User: Which surface of ferredoxin does this antibody Fv cover?

Target: MALVIQNQCIDIKDGICTTSCPVDCIYEGERMYYIHPTECIECGMCESICPVDAIRYDDELDAENAVFAQINREVFEDENGEIVEPGGWRKDDPPVPDHPKLADYARREPADQES

Starting design: VH: EVQLVQSGAEVKKPGASVKVSCKASGYDITDNIMYWVRQAPGQGLEWIGEIYKRTNSINFNEKFKSRATLTVDTSTSTAYLELSSLRSEDTAVYYCARWYPNIYWGQGTLVTVSS VL: DIQMTQSPSSLSASVGDRVTITCKASQNVNDPLAWFQQKPGKAPKGLIRSASSLQSGVPSRFSGSGSGTDFTLTISSLQPEDFATYYCQQTLRIPYTFGQGTKVEIK

Expert: The heavy chain (HC) covers ferredoxin's helical residues E74, P100 and K101 and loop residues E77 and E79. The light chain (LC) meets E64, K101 and the stretch from A103 to A106. Every structure and binding effect here is computed, not measured.

Numbering is sequential along each chain, and residues without a chain label are ferredoxin's. Each candidate is compared with the working design, the best so far.

User: HC Y52 rests on P100, and LC S53 grazes A106. Is HC Y52→K/LC S53→M a stronger binder than the starting design?

Expert: No, it is predicted to be far weaker. No reliable pose emerges, so new contacts are unknown. Losing the ring against P100 may hurt, but the edits cannot be separated.

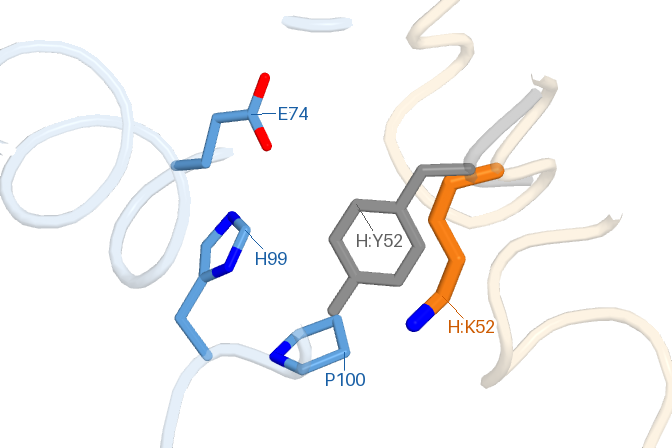
HC Y52→K, overlaid on the earlier pose, with the old side chain gray, the new one orange, and target residues E74, H99 and P100 blue. Dashes in these pictures mark polar contacts in a single prediction; the text goes by what most predictions agree on, which may be fewer bonds.

User: HC D31 only brushes P100. Is HC D31→V affinity-enhancing, affinity-reducing or affinity-neutral?

Expert: Strongly affinity-reducing, by prediction. Valine keeps no lasting contact, but losing so faint a touch hardly explains the drop.

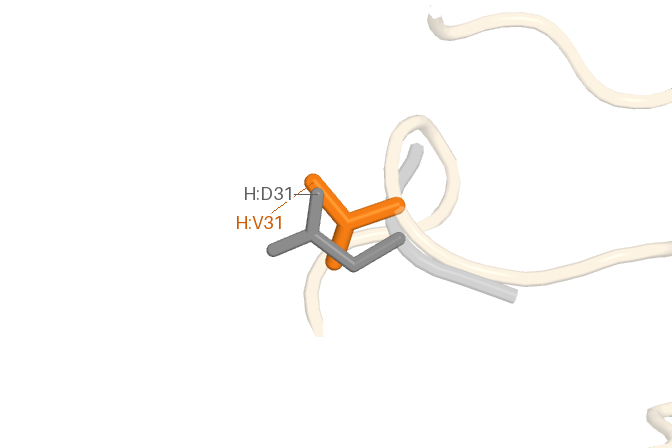
HC D31→V, with no target residue near enough to draw.

User: LC D31 touches Y105 and hydrogen-bonds to the A106 backbone, while LC Y96 hydrogen-bonds to K101. Does LC D31→N/LC Y96→P enhance binding?

Expert: No, predicted binding is greatly diminished. Asparagine still touches Y105, but both hydrogen bonds vanish, although LC R49 gains a salt bridge to D104. Proline cannot replace tyrosine's hydroxyl, which may be part of the cost.

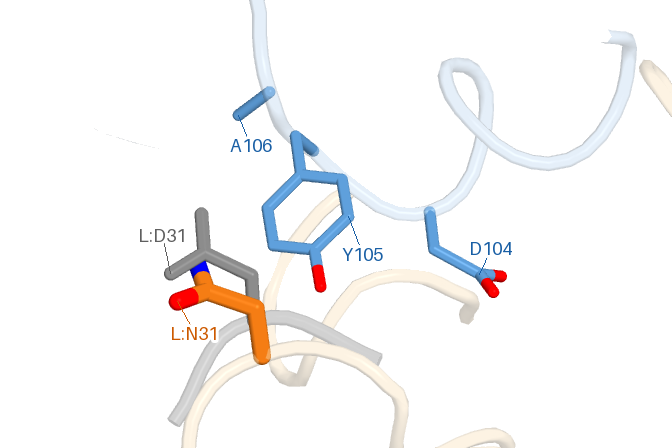
LC D31→N beside D104, Y105 and A106.

User: HC S57 hydrogen-bonds to E74. HC S57→R would impair recognition: true?

Expert: Not true; predicted recognition stays about level. Arginine lies against Q70 and forms a salt bridge with E74, which HC Y52 and HC T55 also engage. However, HC E50 loses its salt bridge to K101, perhaps cancelling the gains. Serine stays.

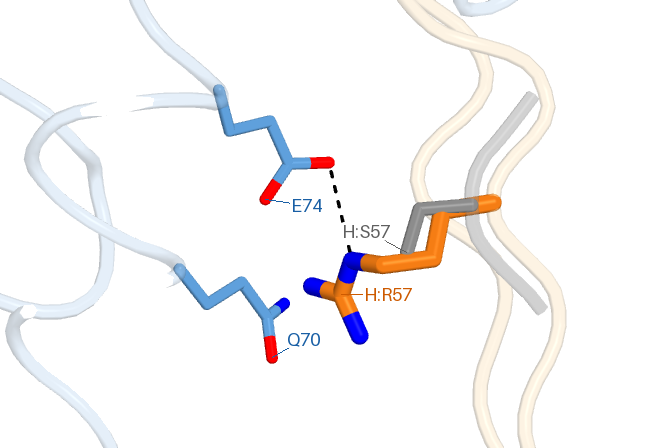
HC S57→R beside Q70 and E74.

User: HC R54 shares a backbone-to-backbone hydrogen bond with E79. Does HC R54→Y make a stronger binder?

Expert: No, a weaker one in the model. The bond survives, so the contacts leave this unexplained. Arginine's positive charge may suit this acidic loop.

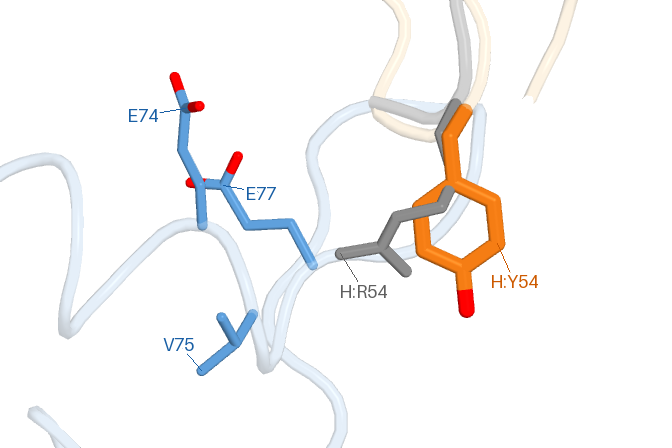
HC R54→Y beside E74, V75 and E77.

User: HC I33 sits against P100 and K101. How would you categorise HC I33→F?

Expert: Affinity-enhancing, as computed. Phenylalanine keeps both contacts and adds H99, probably because its broad ring covers more of this patch from the first HC binding loop. The edit enters the working design.

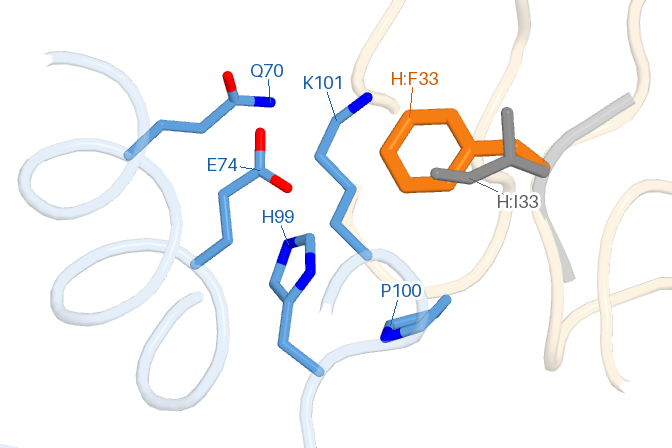
HC I33→F beside Q70, E74, H99, P100 and K101.

User: HC Y52 touches P100; HC T55 touches E77 and now shares a backbone hydrogen bond with G81. Is binding enhanced by HC Y52→W/HC T55→Y?

Expert: No, modelled binding is sharply diminished. Tryptophan reaches E74, H99 and P100, while tyrosine keeps E77 but loses the G81 bond. The added bulk may crowd the second HC binding loop, though neither edit can be singled out.

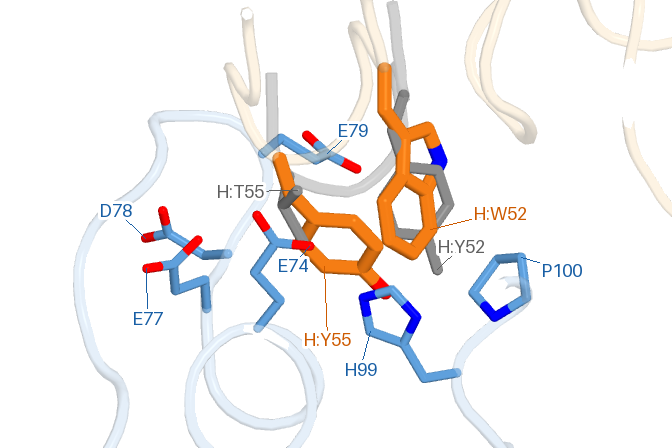
HC Y52→W/HC T55→Y beside E74, E77, D78, E79, H99 and P100.

User: HC Y52 lies on P100, and LC N28 skims E64. Is it true that HC Y52→E/LC N28→L would impair recognition?

Expert: True, predicted recognition is severely impaired, with no dependable pose. Both charges at HC position 52 have now fared badly, suggesting that P100 prefers a ring, although each came with another edit.

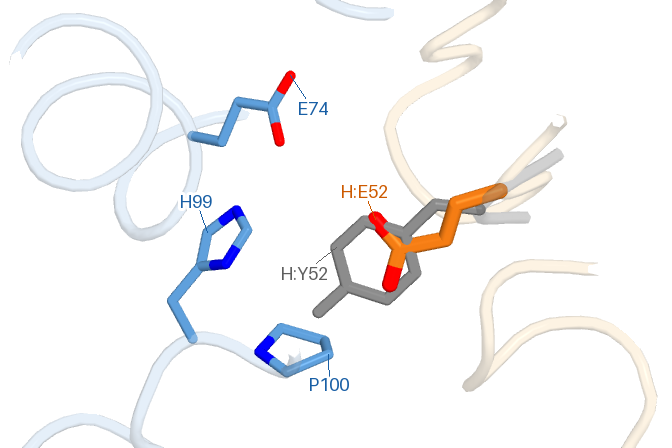
HC Y52→E beside E74, H99 and P100.

User: HC T55 meets E77 and bonds to the G81 backbone. Is HC T55→I a stronger binder than the working design?

Expert: No, it is expected to be weaker. Isoleucine touches E74 and E77, but the G81 bond goes and HC F33 loses P100. A small polar side chain probably suits these acidic neighbours better than a hydrocarbon.

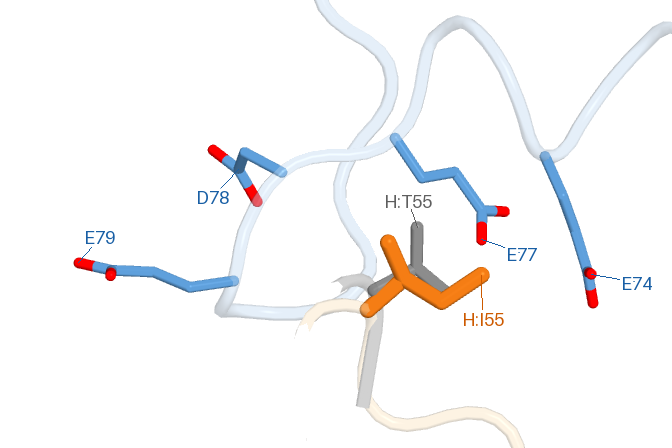
HC T55→I beside E74, E77, D78 and E79.

User: HC T55 contacts E77 and G81, and LC P32 nestles against D104 and Y105. How would you classify HC T55→V/LC P32→I?

Expert: Strongly affinity-reducing in the prediction. Valine touches E74 and E77 without the G81 bond, and isoleucine keeps proline's partners. Nearby, LC D31 loses Y105, LC R49 stops resting on A103, and LC S50 loses its A103 bond. Proline's rigidity may organise these neighbours, but its share is unresolved.

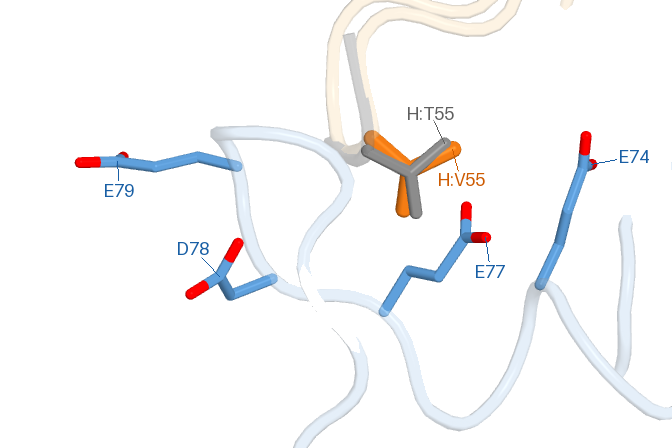
HC T55→V beside E74, E77, D78 and E79.

User: HC N32 grazes P100, while framework residue LC R49 leans on A103 and hydrogen-bonds to its backbone. Does HC N32→F/LC R49→Y enhance binding?

Expert: No, computed binding is diminished. Phenylalanine finds no stable partner, and tyrosine only brushes A103. Losing arginine's long, flexible hydrogen-bond donor may contribute, though either edit could be responsible.

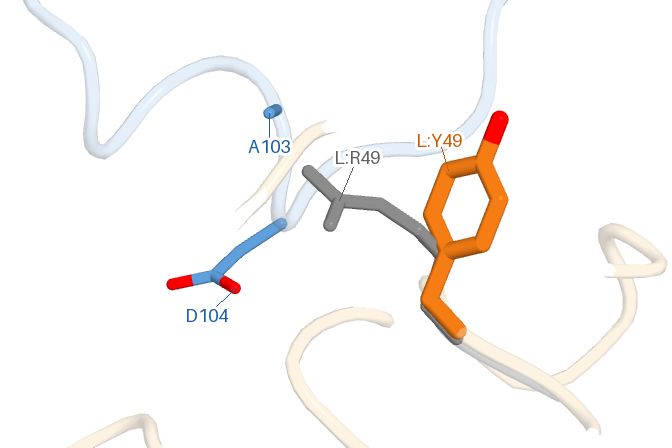
LC R49→Y beside A103 and D104.

User: LC D31 now just rests on Y105. LC D31→N alone would impair recognition: true?

Expert: True, recognition is predicted to suffer. Asparagine keeps Y105, but LC R49 no longer leans on A103. Since the shape hardly changes, aspartate's charge may help position neighbouring side chains.

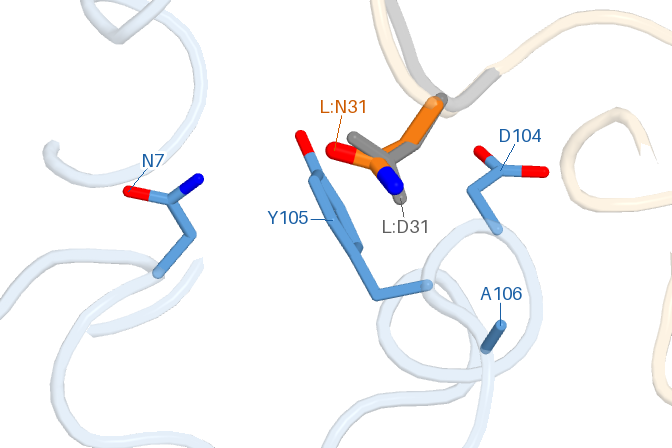
LC D31→N beside N7, D104, Y105 and A106.

User: LC R49 touches and hydrogen-bonds to A103, and LC L92 lies against E64. Is LC R49→E/LC L92→F a stronger binder?

Expert: No, far weaker by prediction, and the pose is too uncertain to read. Glutamate might repel D104, but this pair cannot establish that.

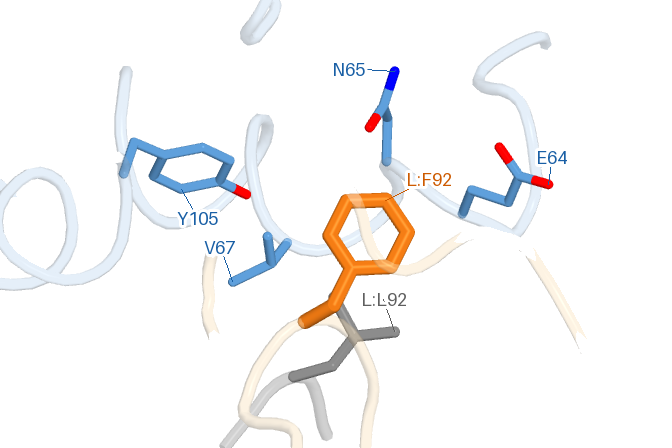
LC L92→F beside E64, N65, V67 and Y105.

User: LC R93 scarcely reaches A63. Which category fits LC R93→Y?

Expert: Affinity-neutral, as modelled. Tyrosine rests on A63 and hydrogen-bonds to the A63 and E64 backbones. LC N30 gains E64 and N65, and LC S50 settles against D104. The cost of displacing water may offset these gains. Arginine stays.

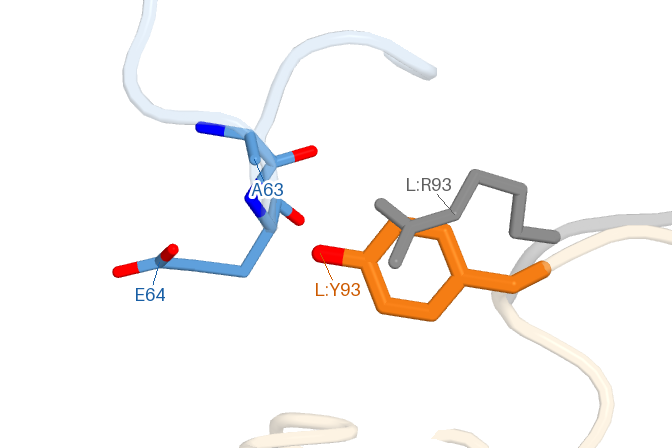
LC R93→Y beside A63 and E64.

User: HC Y52 touches P100, while HC P101, in the third binding loop, has no regular partner. Is binding enhanced by HC Y52→W/HC P101→E?

Expert: Yes, predicted binding is enhanced. Tryptophan spans H99 and P100, and glutamate forms a salt bridge with R107. HC N56 gains N80, while HC T55 loses its G81 bond. The wider ring and the charge pair could both help, but neither is isolated. Both edits join the working design.

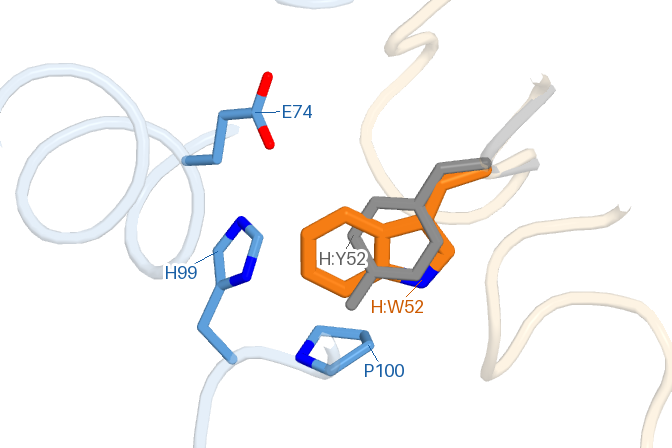
HC Y52→W beside E74, H99 and P100.

User: HC Y100 presses against P100 and A103. Is it true that HC Y100→F would impair recognition?

Expert: Not true; computed recognition stays roughly steady. Phenylalanine touches both only lightly, so the hydroxyl seems to add little overall. Tyrosine is kept.

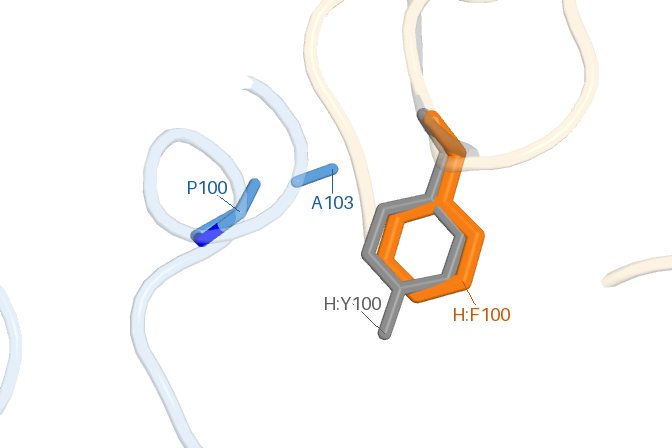
HC Y100→F beside P100 and A103.

User: LC S50 hydrogen-bonds to the A103 and D104 backbones and touches Y105 and A106. Does LC S50→L give a stronger binder?

Expert: No, a far weaker one is predicted. Leucine touches D104, Y105 and A106, but both bonds disappear. LC D31 and LC P32 also lose Y105, and LC T91 loses its D104 bond. Serine's small hydroxyl probably caps the helix end, where leucine acts as a wedge.

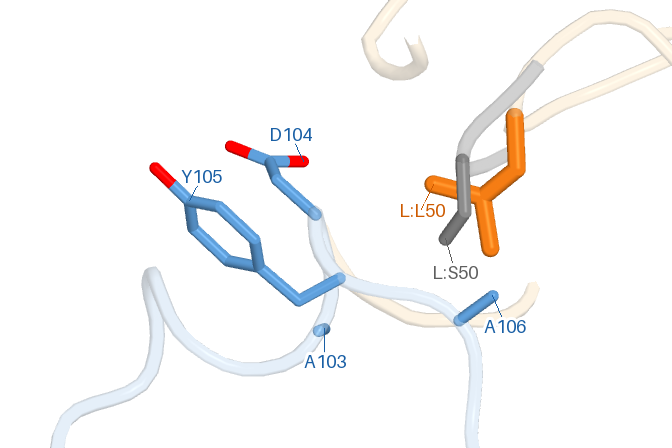
LC S50→L beside A103, D104, Y105 and A106.

User: LC L92 rests against E64. How would you categorise LC L92→F alone?

Expert: Strongly affinity-reducing, according to the model. Phenylalanine still touches E64, so the contacts offer no explanation. The rigid ring may fit the third LC binding loop poorly.

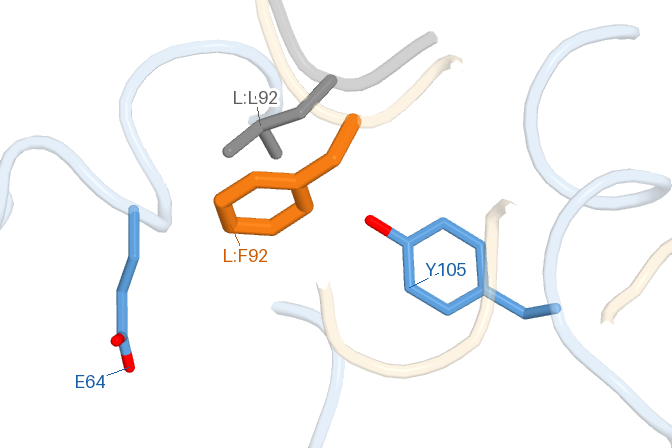
LC L92→F beside E64 and Y105.

User: Which design comes out best, and what does ferredoxin want from a binder?

Expert: The best carries HC I33→F/HC Y52→W/HC P101→E. It is predicted to bind far better than the start, with a confidently modelled interface.

Final design: VH: EVQLVQSGAEVKKPGASVKVSCKASGYDITDNFMYWVRQAPGQGLEWIGEIWKRTNSINFNEKFKSRATLTVDTSTSTAYLELSSLRSEDTAVYYCARWYENIYWGQGTLVTVSS VL: DIQMTQSPSSLSASVGDRVTITCKASQNVNDPLAWFQQKPGKAPKGLIRSASSLQSGVPSRFSGSGSGTDFTLTISSLQPEDFATYYCQQTLRIPYTFGQGTKVEIK

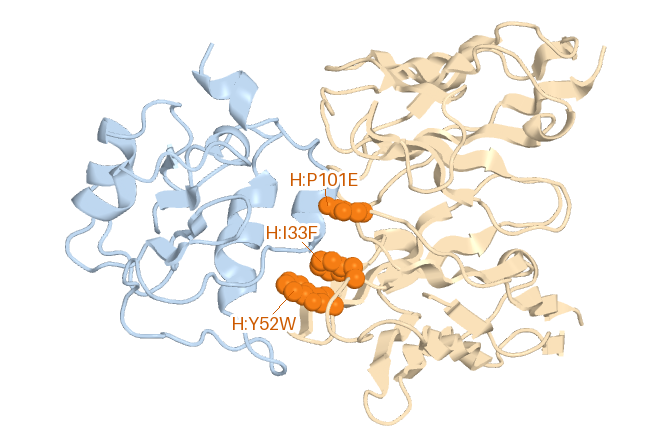
The final complex, with ferredoxin pale blue, the binder pale orange, and side chains changed from the start as orange spheres.

The predictions favor broad rings over H99 and P100, from HC F33 and HC W52, although only phenylalanine shows its benefit alone. Around them, they favor complementary charges: HC E50 with K101, HC E101 with R107, and LC R49 with D104. Hydroxyls supply further bonds, from LC S50 to the A103 and D104 backbones, LC T91 to D104, and LC Y96 to K101.

They also favor keeping positive HC R54 and small, polar HC T55 by the acidic loop, aspartate at position 31 of both chains, and probably LC P32 against Y105. They argue against hydrophobic bulk at LC S50 or HC T55, phenylalanine at LC L92 and, less certainly, a charge at HC position 52. Extra contacts alone, as with HC S57→R or LC R93→Y, need not improve predicted binding.